Target, the putative catalytic core domain of a MazG NTP pyrophosphohydrolase: MEEINYEKLIGQWHRDRNLIDGSSDKDQYMKLIQEAGELSDSLCKGKDIKDDIGDMMVVLINIMVRNNLTMNECLSVAYNDIKDRKGKMVDGVFVKEGDT

Starting binder, a 94-residue minibinder: GLTPSERAAKETLALGAETALEILKEKYADFIADKKSDDVREQVAKMESAIKRLKGAKTLLEAMQYFAEFARHMKEFERFVAELFGPEKVVPDV

Predicted starting complex, target first:
């Protein structure tokens, strides 16, 4: 069974268009802000956000490839930073465990 | 009013927009200055206005709406640059 590796496909999409060497992290930051603006618009209007989320990930993959990073590496760092944090949302407010 | 968390989110959106505008002004300085670029300069002014309104937002929803406006004006800015000077002058949309 083949599992589609979209990270690899999108990385190749950028390379084929010379977007890795031909653009900068600052260029892609500007695109990331544009996609975040589209997400903001969709959220404000109650629209489907799947395309907005995917488009932001396309931009992030460009930055990752240019910096020799994989999604798994980045998520591993993020998860290790958060995995032991305690608490949950209660009535719209995040309550840390032990705050009683 | 804004909760502390909402205020921090609004300030973060404003910082992101201001940073993007600064990068854009540096990268496209010559195109912004060009005598035929009235439409390009208009989008810069609209981006600046959106940031001002974002900073003045009284709710997080308002801040998100103004951030979306900022992003739309950035896309229009790029569209006018591509139209006037060639599509190769801008980074392609996703």
């Amino acid at each position: 069974m083949e599992e589609i590796n979209y990270e690899k496909l999108i990385g190749q999409w950028h390379r084929d268009r010379n977007l890795i060497d031909g653009s900068s992290d600052k260029d892609q930051y500007m695109k990331l802000i544009q996609e975040a603006g589209e997400l903001s618009d969709s959220l404000c209007k109650g629209k489907d956000i799947k395309d907005d989320i995917g488009d932001m990930m396309v931009v992030l993959i460009n930055i990752m490839v240019r910096n020799n990073l994989t999604m798994n590496e980045c998520l591993s760092v993020a998860y290790n930073d958060i995995k032991d944090r305690k608490g949950k949302m209660v009535d719209g407010v995040f309550v840390k465990e032990g705050d009683t | 009013g804004l909760t502390p968390s909402e205020r921090a989110a609004k300030e973060t959106l404003a910082l992101g927009a201001e940073t993007a505008l600064e990068i854009l002004k540096e990268k496209y300085a010559d195109f912004i200055a060009d005598k035929k670029s009235d439409d390009v300069r208009e989008q810069v002014a609209k981006m600046e206005s959106a940031i001002k309104r974002l900073k003045g937002a009284k709710t997080l929803l308002e801040a998100m709406q103004y951030f979306a406006e900022f992003a739309r004006h950035m896309k229009e800015f790029e569209r006018f640059v591509a139209e006037l000077f060639g599509p190769e002058k801008v980074v392609p949309d996703v």

The site is mostly helical. Binder helix 1 lies against target K26, D27, Y29, M30 and I33, and helix 3 runs along the target from M30 to C44. The binder's C-terminal tail reaches target L19, K31, D55 and V58. All structures and binding outcomes here are computed predictions, not measurements. Each mutant is built on the baseline, the best design up to that point.

A20L/K27Y/A68L/V94L replaces residues that contact target I33, D27, D41 and D55/V58, respectively. This variant is predicted to bind far less tightly than the baseline. It has no reliable pose, so new contacts cannot be read. Leucine may be too large where the alanines sit, and tyrosine cannot keep the salt bridge to target D27.

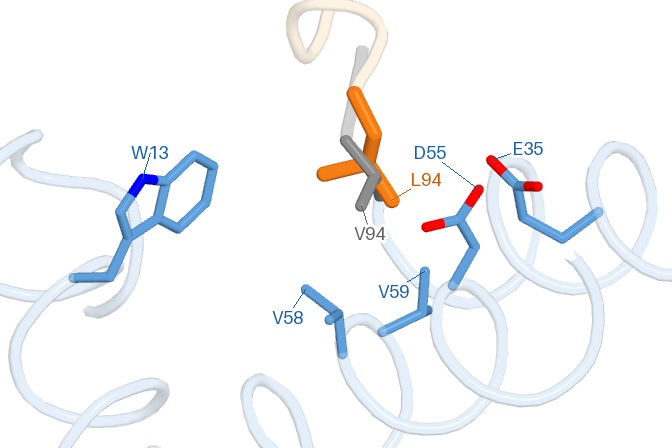
V94L near target W13, E35, D55, V58 and V59, with the old side chain gray, the new one orange and target residues blue. Dashes in these pictures mark polar contacts in a single prediction; a bond that most other predictions lack is treated as absent in the text.

L13Q/L24A/F80I changes a leucine resting on target M30 and two residues without steady target contact. Carrying these, the binder is predicted to bind better, and all three enter the baseline. Binder A24 only grazes target M30, and a few contacts with target Y29 and Q34 fade. The contacts do not explain the gain.

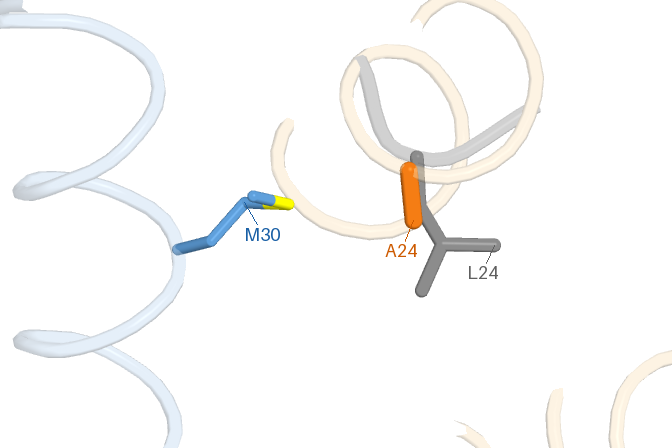
L24A beside target M30.

In A9Q/T19V/P92F, binder A9 is off the interface, T19 touches target Y29 and P92 touches target L19. According to the prediction, the binder becomes worse at holding the target. Binder V19 keeps its contact, but F92 leaves target L19 and V91 loses its backbone hydrogen bond to target K31. The tail may seat less well without proline.

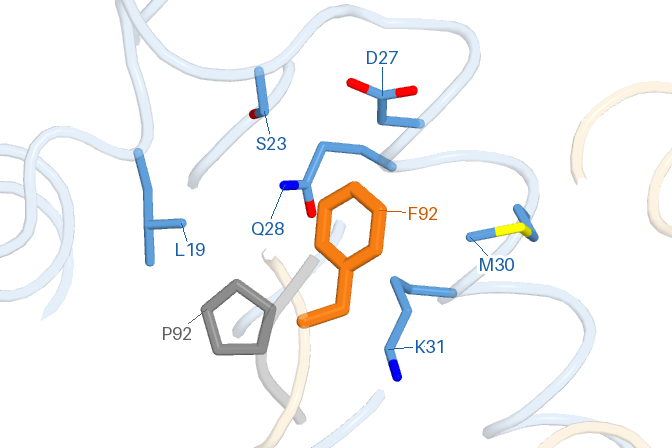
P92F with target L19, D27, Q28 and K31.

G16L/K27R/Q65D/M74I alters light contacts with target Y29/I33 (position 16) and C44 (65), the salt bridge to target D27 (27) and packing against target Q34 (74). Predicted binding is severely impaired. Binder R27 and I74 keep their partners and L16 gains contacts, but D65 puts a negative charge near target D41. That repulsion may contribute.

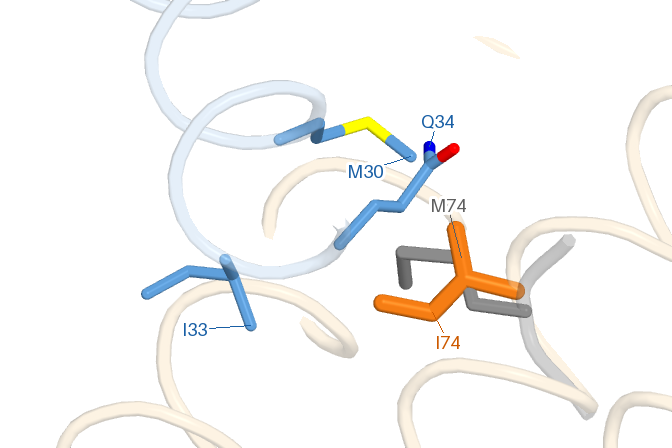
M74I with target M30, I33 and Q34.

I23F/L54V/Y66N/M74L changes binder I23, against target K26 and M30, binder M74, against target Q34, and two residues away from the interface. This variant is predicted to bind more tightly and becomes the baseline, with all four substitutions. Binder F23 adds target Y29 to its contacts, and L74 adds target M30. Binder E26 now pairs with target K26, and R72 is no longer close to the like charge of target K45. Fuller coverage of the hydrophobic patch plausibly helps, though no substitution is isolated.

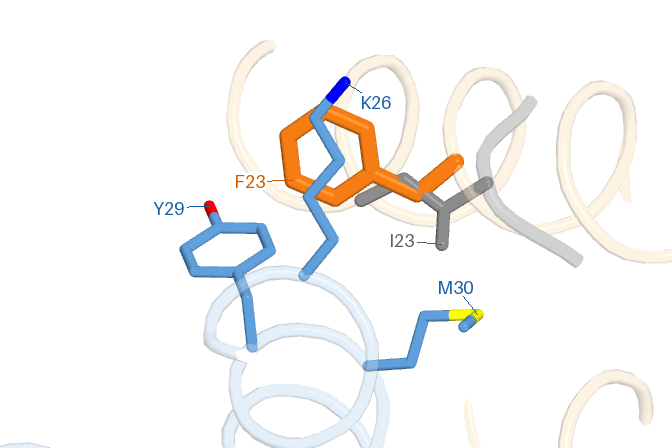
I23F with target K26, Y29 and M30.

F31M/E62G/D93S changes two noncontacting residues and binder D93, which forms a salt bridge with target K31. The mutant is predicted to bind like the baseline, which is kept. Binder S93 only brushes target K31 and Q34. The bridge seems dispensable, perhaps because binder E78 also pairs with that lysine.

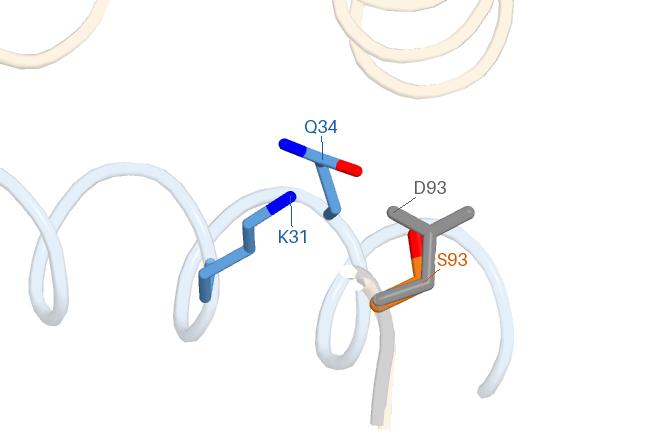
D93S with target K31 and Q34.

In Q13S/E26Y/V91Q/D93L, binder Q13 grazes target S40, E26 and D93 pair with target K26 and K31, and V91 lies against target S23, D27 and K31. The prediction makes this binder much worse at holding the target. Both salt bridges go, and binder Q91 trades target S23 and D27 for L19 and a hydrogen bond to Q28. Since D93S was tolerated, positions 26 and 91 are likelier causes.

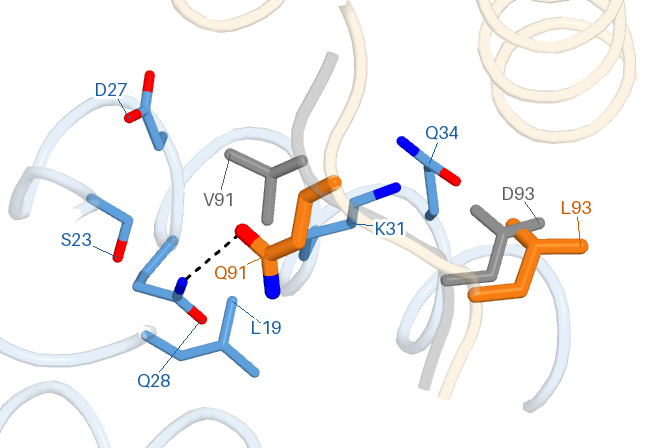
V91Q and D93L with target L19, S23, D27, Q28, K31 and Q34.

A20M/F23Y/A24V/P92W enlarges three helix 1 residues over the target's Y29/M30/I33 patch, along with the proline on target L19. Modelled binding is greatly weakened. Binder M20 loses target I33, while Y23 gives up target Y29 and M30 and hydrogen-bonds to D27. Binder W92 moves to target W13, K31 and V59. The added bulk may unseat helix 1.

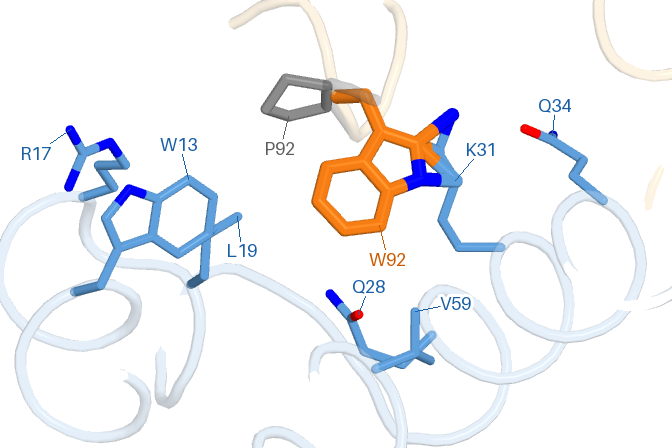
P92W with target W13, L19, K31 and V59.

L15A/K36R/S49A/D93S combines three noncontacting positions with the aspartate that pairs with target K31. This variant is predicted to bind about as tightly as the baseline and is not adopted. Binder S93 again makes only glancing contact, further evidence that its salt bridge adds little.

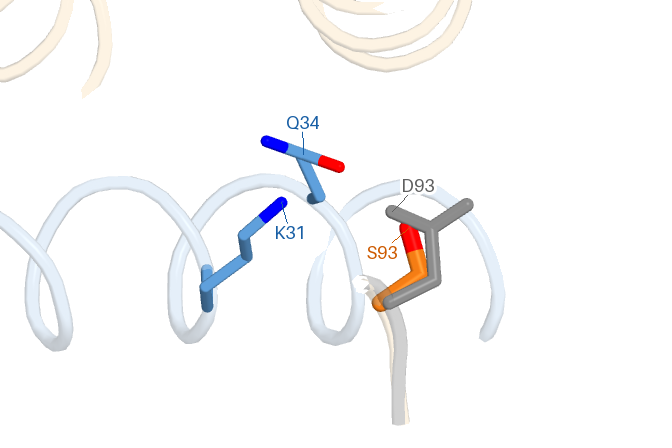
D93S beside target K31 and Q34.

A24L/K27Q/A68L/K75N changes alanines next to target M30 and D41, and lysines paired with target D27 and E38. With these substitutions, the binder is expected to bind far worse. No dependable pose emerges. Removing positive charge opposite acidic residues is a plausible cost, and A68L was also in the earlier mutant without a clear pose.

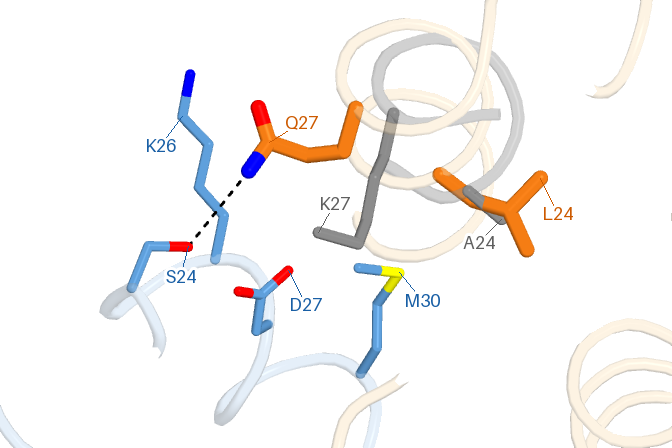
K27Q and A24L near target S24, K26, D27 and M30.

F23I/P92W/V94I alters residues that rest on target K26/Y29/M30, L19 and D55/V58, respectively. According to the prediction, the hold on the target weakens. Each new side chain keeps those partners, but binder E26 loses its bridge to target K26 and V91 its backbone bond to target K31. Small shifts in the helix and tail may be responsible.

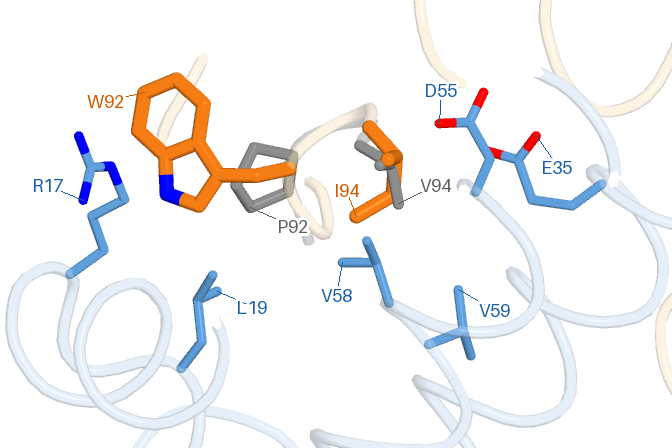
P92W and V94I with target L19, D55, V58 and V59.

In F23Y/F67W/K75R/V91I, binder F23 covers target K26/Y29/M30, F67 covers target I33/A36/G37, K75 pairs with target E38 and V91 lies on target S23/D27/K31. Predicted binding is impaired. Binder W67 keeps its contacts, R75 adds a bridge to target E35, and I91 loses target S23. Binder Y23 leaves target Y29 and hydrogen-bonds to S24 and D27, while E26 loses its bridge. The hydroxyl may draw the ring off the hydrophobic patch.

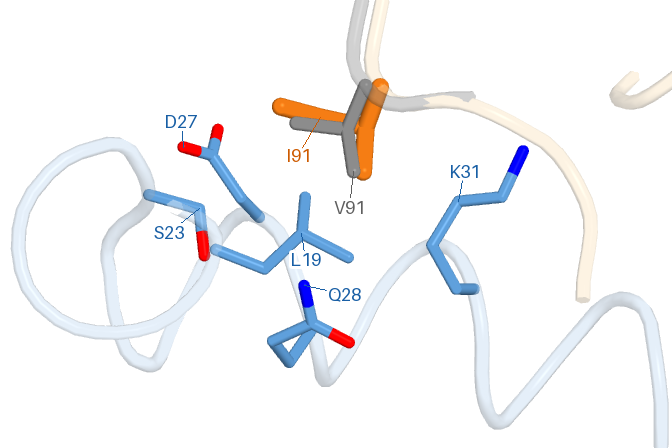
V91I with target S23, D27 and K31.

F23Y/E26D/F70L/A71I changes that same ring, the glutamate paired with target K26, and helix 3 residues on target I33 and Q34/G37. This variant is predicted to bind far less tightly. Binder Y23 again turns to target S24 and D27, the shorter D26 and L70 lose their partners, and I71 adds target I33. Lost reach and crowding near target G37 could both matter.

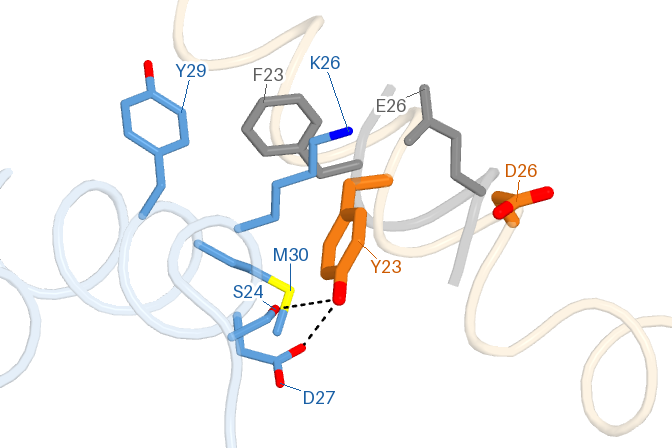
F23Y and E26D with target S24, K26, D27, Y29 and M30.

F23L/A24L/E88G/D93S changes binder F23 and A24 beside target M30, the noncontacting E88, and D93, paired with target K31. Carrying these, the binder is predicted to bind worse. Both leucines touch target M30, but binder L74 no longer does, and the E26 bridge is lost. A large ring at 23 beside a small residue at 24 appears to fit better than two leucines.

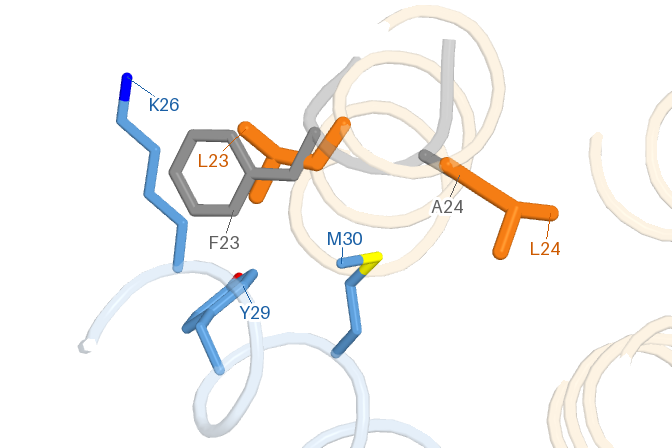
F23L and A24L with target K26, Y29 and M30.

In G16L/M64L/V91Q, binder G16 skims target Y29 and I33, M64 lies on target L43 and C44, and V91 on target S23, D27 and K31. The computed hold on the target is much poorer. Binder L16 makes a backbone hydrogen bond to target Y29, but L64 loses target L43 and C44, and Q91 keeps only its backbone bond at target K31. Lost nonpolar packing is a likely contributor.

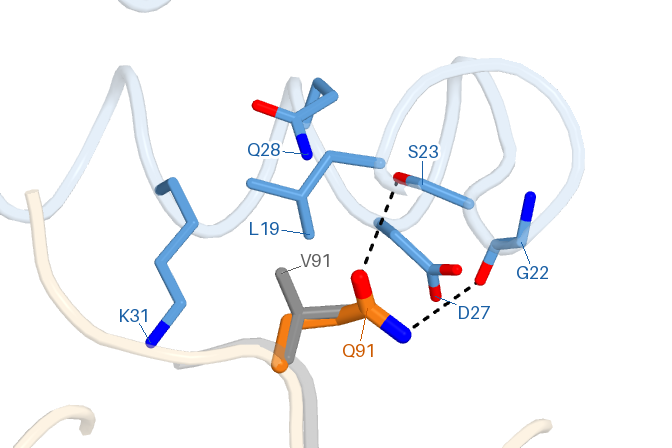
V91Q with target S23, D27, Q28 and K31.

G16L/K27R/F67W/V91N changes the same glycine and valine, the lysine paired with target D27, and the ring on target I33/A36/G37. Predicted binding falls sharply. Binder R27 keeps the bridge and W67 adds target S40, while N91 loses its packing against target S23 and K31. Every G16L mutant fares much worse, so there may be little room at 16, although the contacts do not show it.

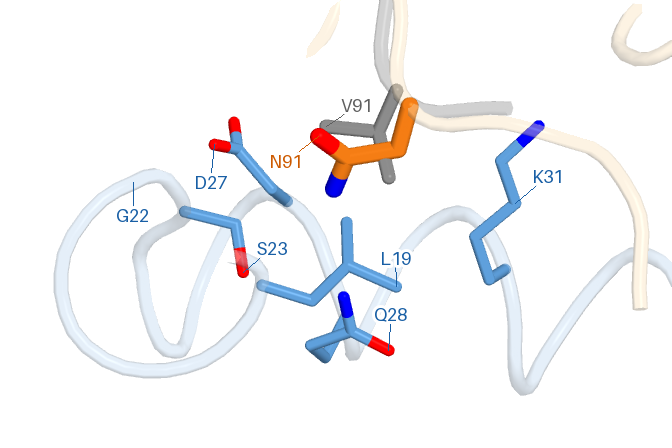
V91N with target S23, D27, Q28 and K31.

A20V/A24W/P92E replaces the alanines facing target Y29/M30/I33 and the proline on target L19. This variant is predicted to bind far less tightly, and its pose is too uncertain to interpret. Bulk may obstruct the approach of helix 1, and glutamate is a poor chemical match for a leucine.

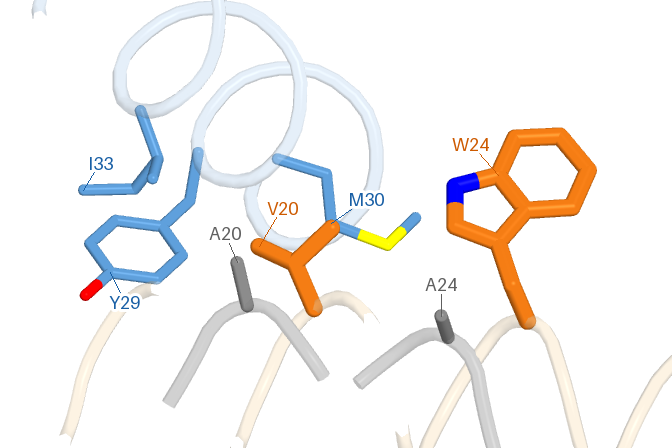
A20V and A24W near target Y29, M30 and I33.

K27S/V91W/V94Y changes the lysine paired with target D27 and the tail valines on target S23/D27/K31 and D55/V58. With these, the binder is expected to bind far worse. Binder S27 cannot form the bridge, and W91 stops packing against target K31. Binder Y94 leaves target D55 but adds W13, H14, K31, V59 and a hydrogen bond to Q28. The broader contact apparently does not offset the losses.

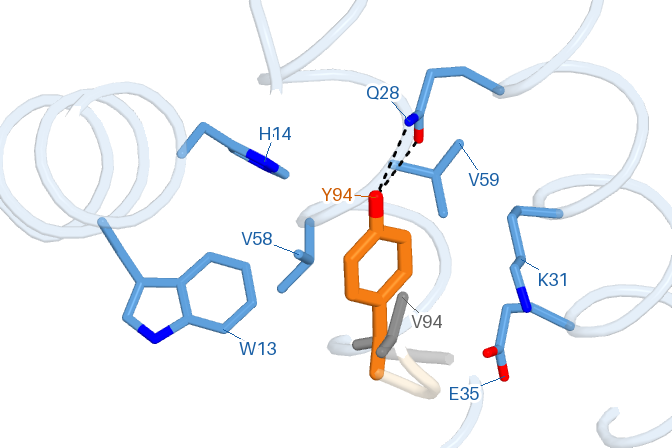
V94Y with target W13, H14, Q28, K31, V58 and V59.

The best design overall carries L13Q/I23F/L24A/L54V/Y66N/M74L/F80I. It has a confidently modelled interface and is predicted to bind far better than the starting binder.

Final sequence: GLTPSERAAKETQALGAETALEFAKEKYADFIADKKSDDVREQVAKMESAIKRVKGAKTLLEAMQNFAEFARHLKEFERIVAELFGPEKVVPDV

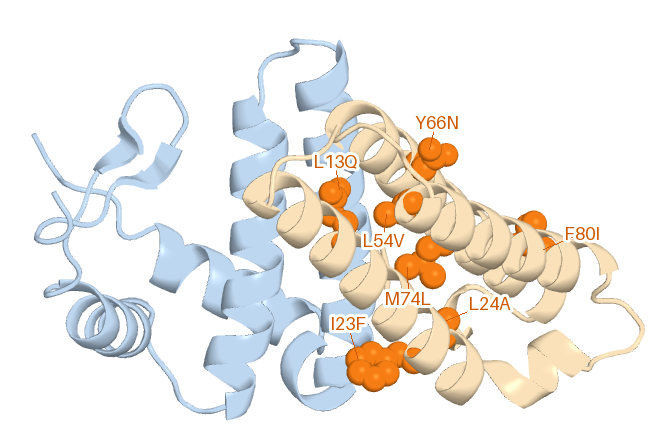
The final complex, with the target pale blue, the binder pale orange and side chains that differ from the start as orange spheres.

The predictions favor close nonpolar coverage of target Y29, M30 and I33, supplied by binder F23, F70 and L74, with small residues at 16, 20 and 24. Along helix 3, they favor binder F67 over target A36 and G37, M64 against target L43 and C44, and alanines at 68 and 71.

Complementary charges border this packing: binder E26, K27, R72, K75 and E78 meet target K26, D27, D41, E38 and K31, respectively. In the tail, the predictions favor compact nonpolar residues, with V91 on target K31, P92 on target L19 and V94 on target V58. Position 93 tolerates serine.

They disfavor bulk at the small positions, tyrosine at 23, loss of the charges at 26 and 27, acid near target D41, and replacement of the tail's proline or valines, even when contacts are gained. Because the substitutions came in groups, these single-position preferences remain inferences.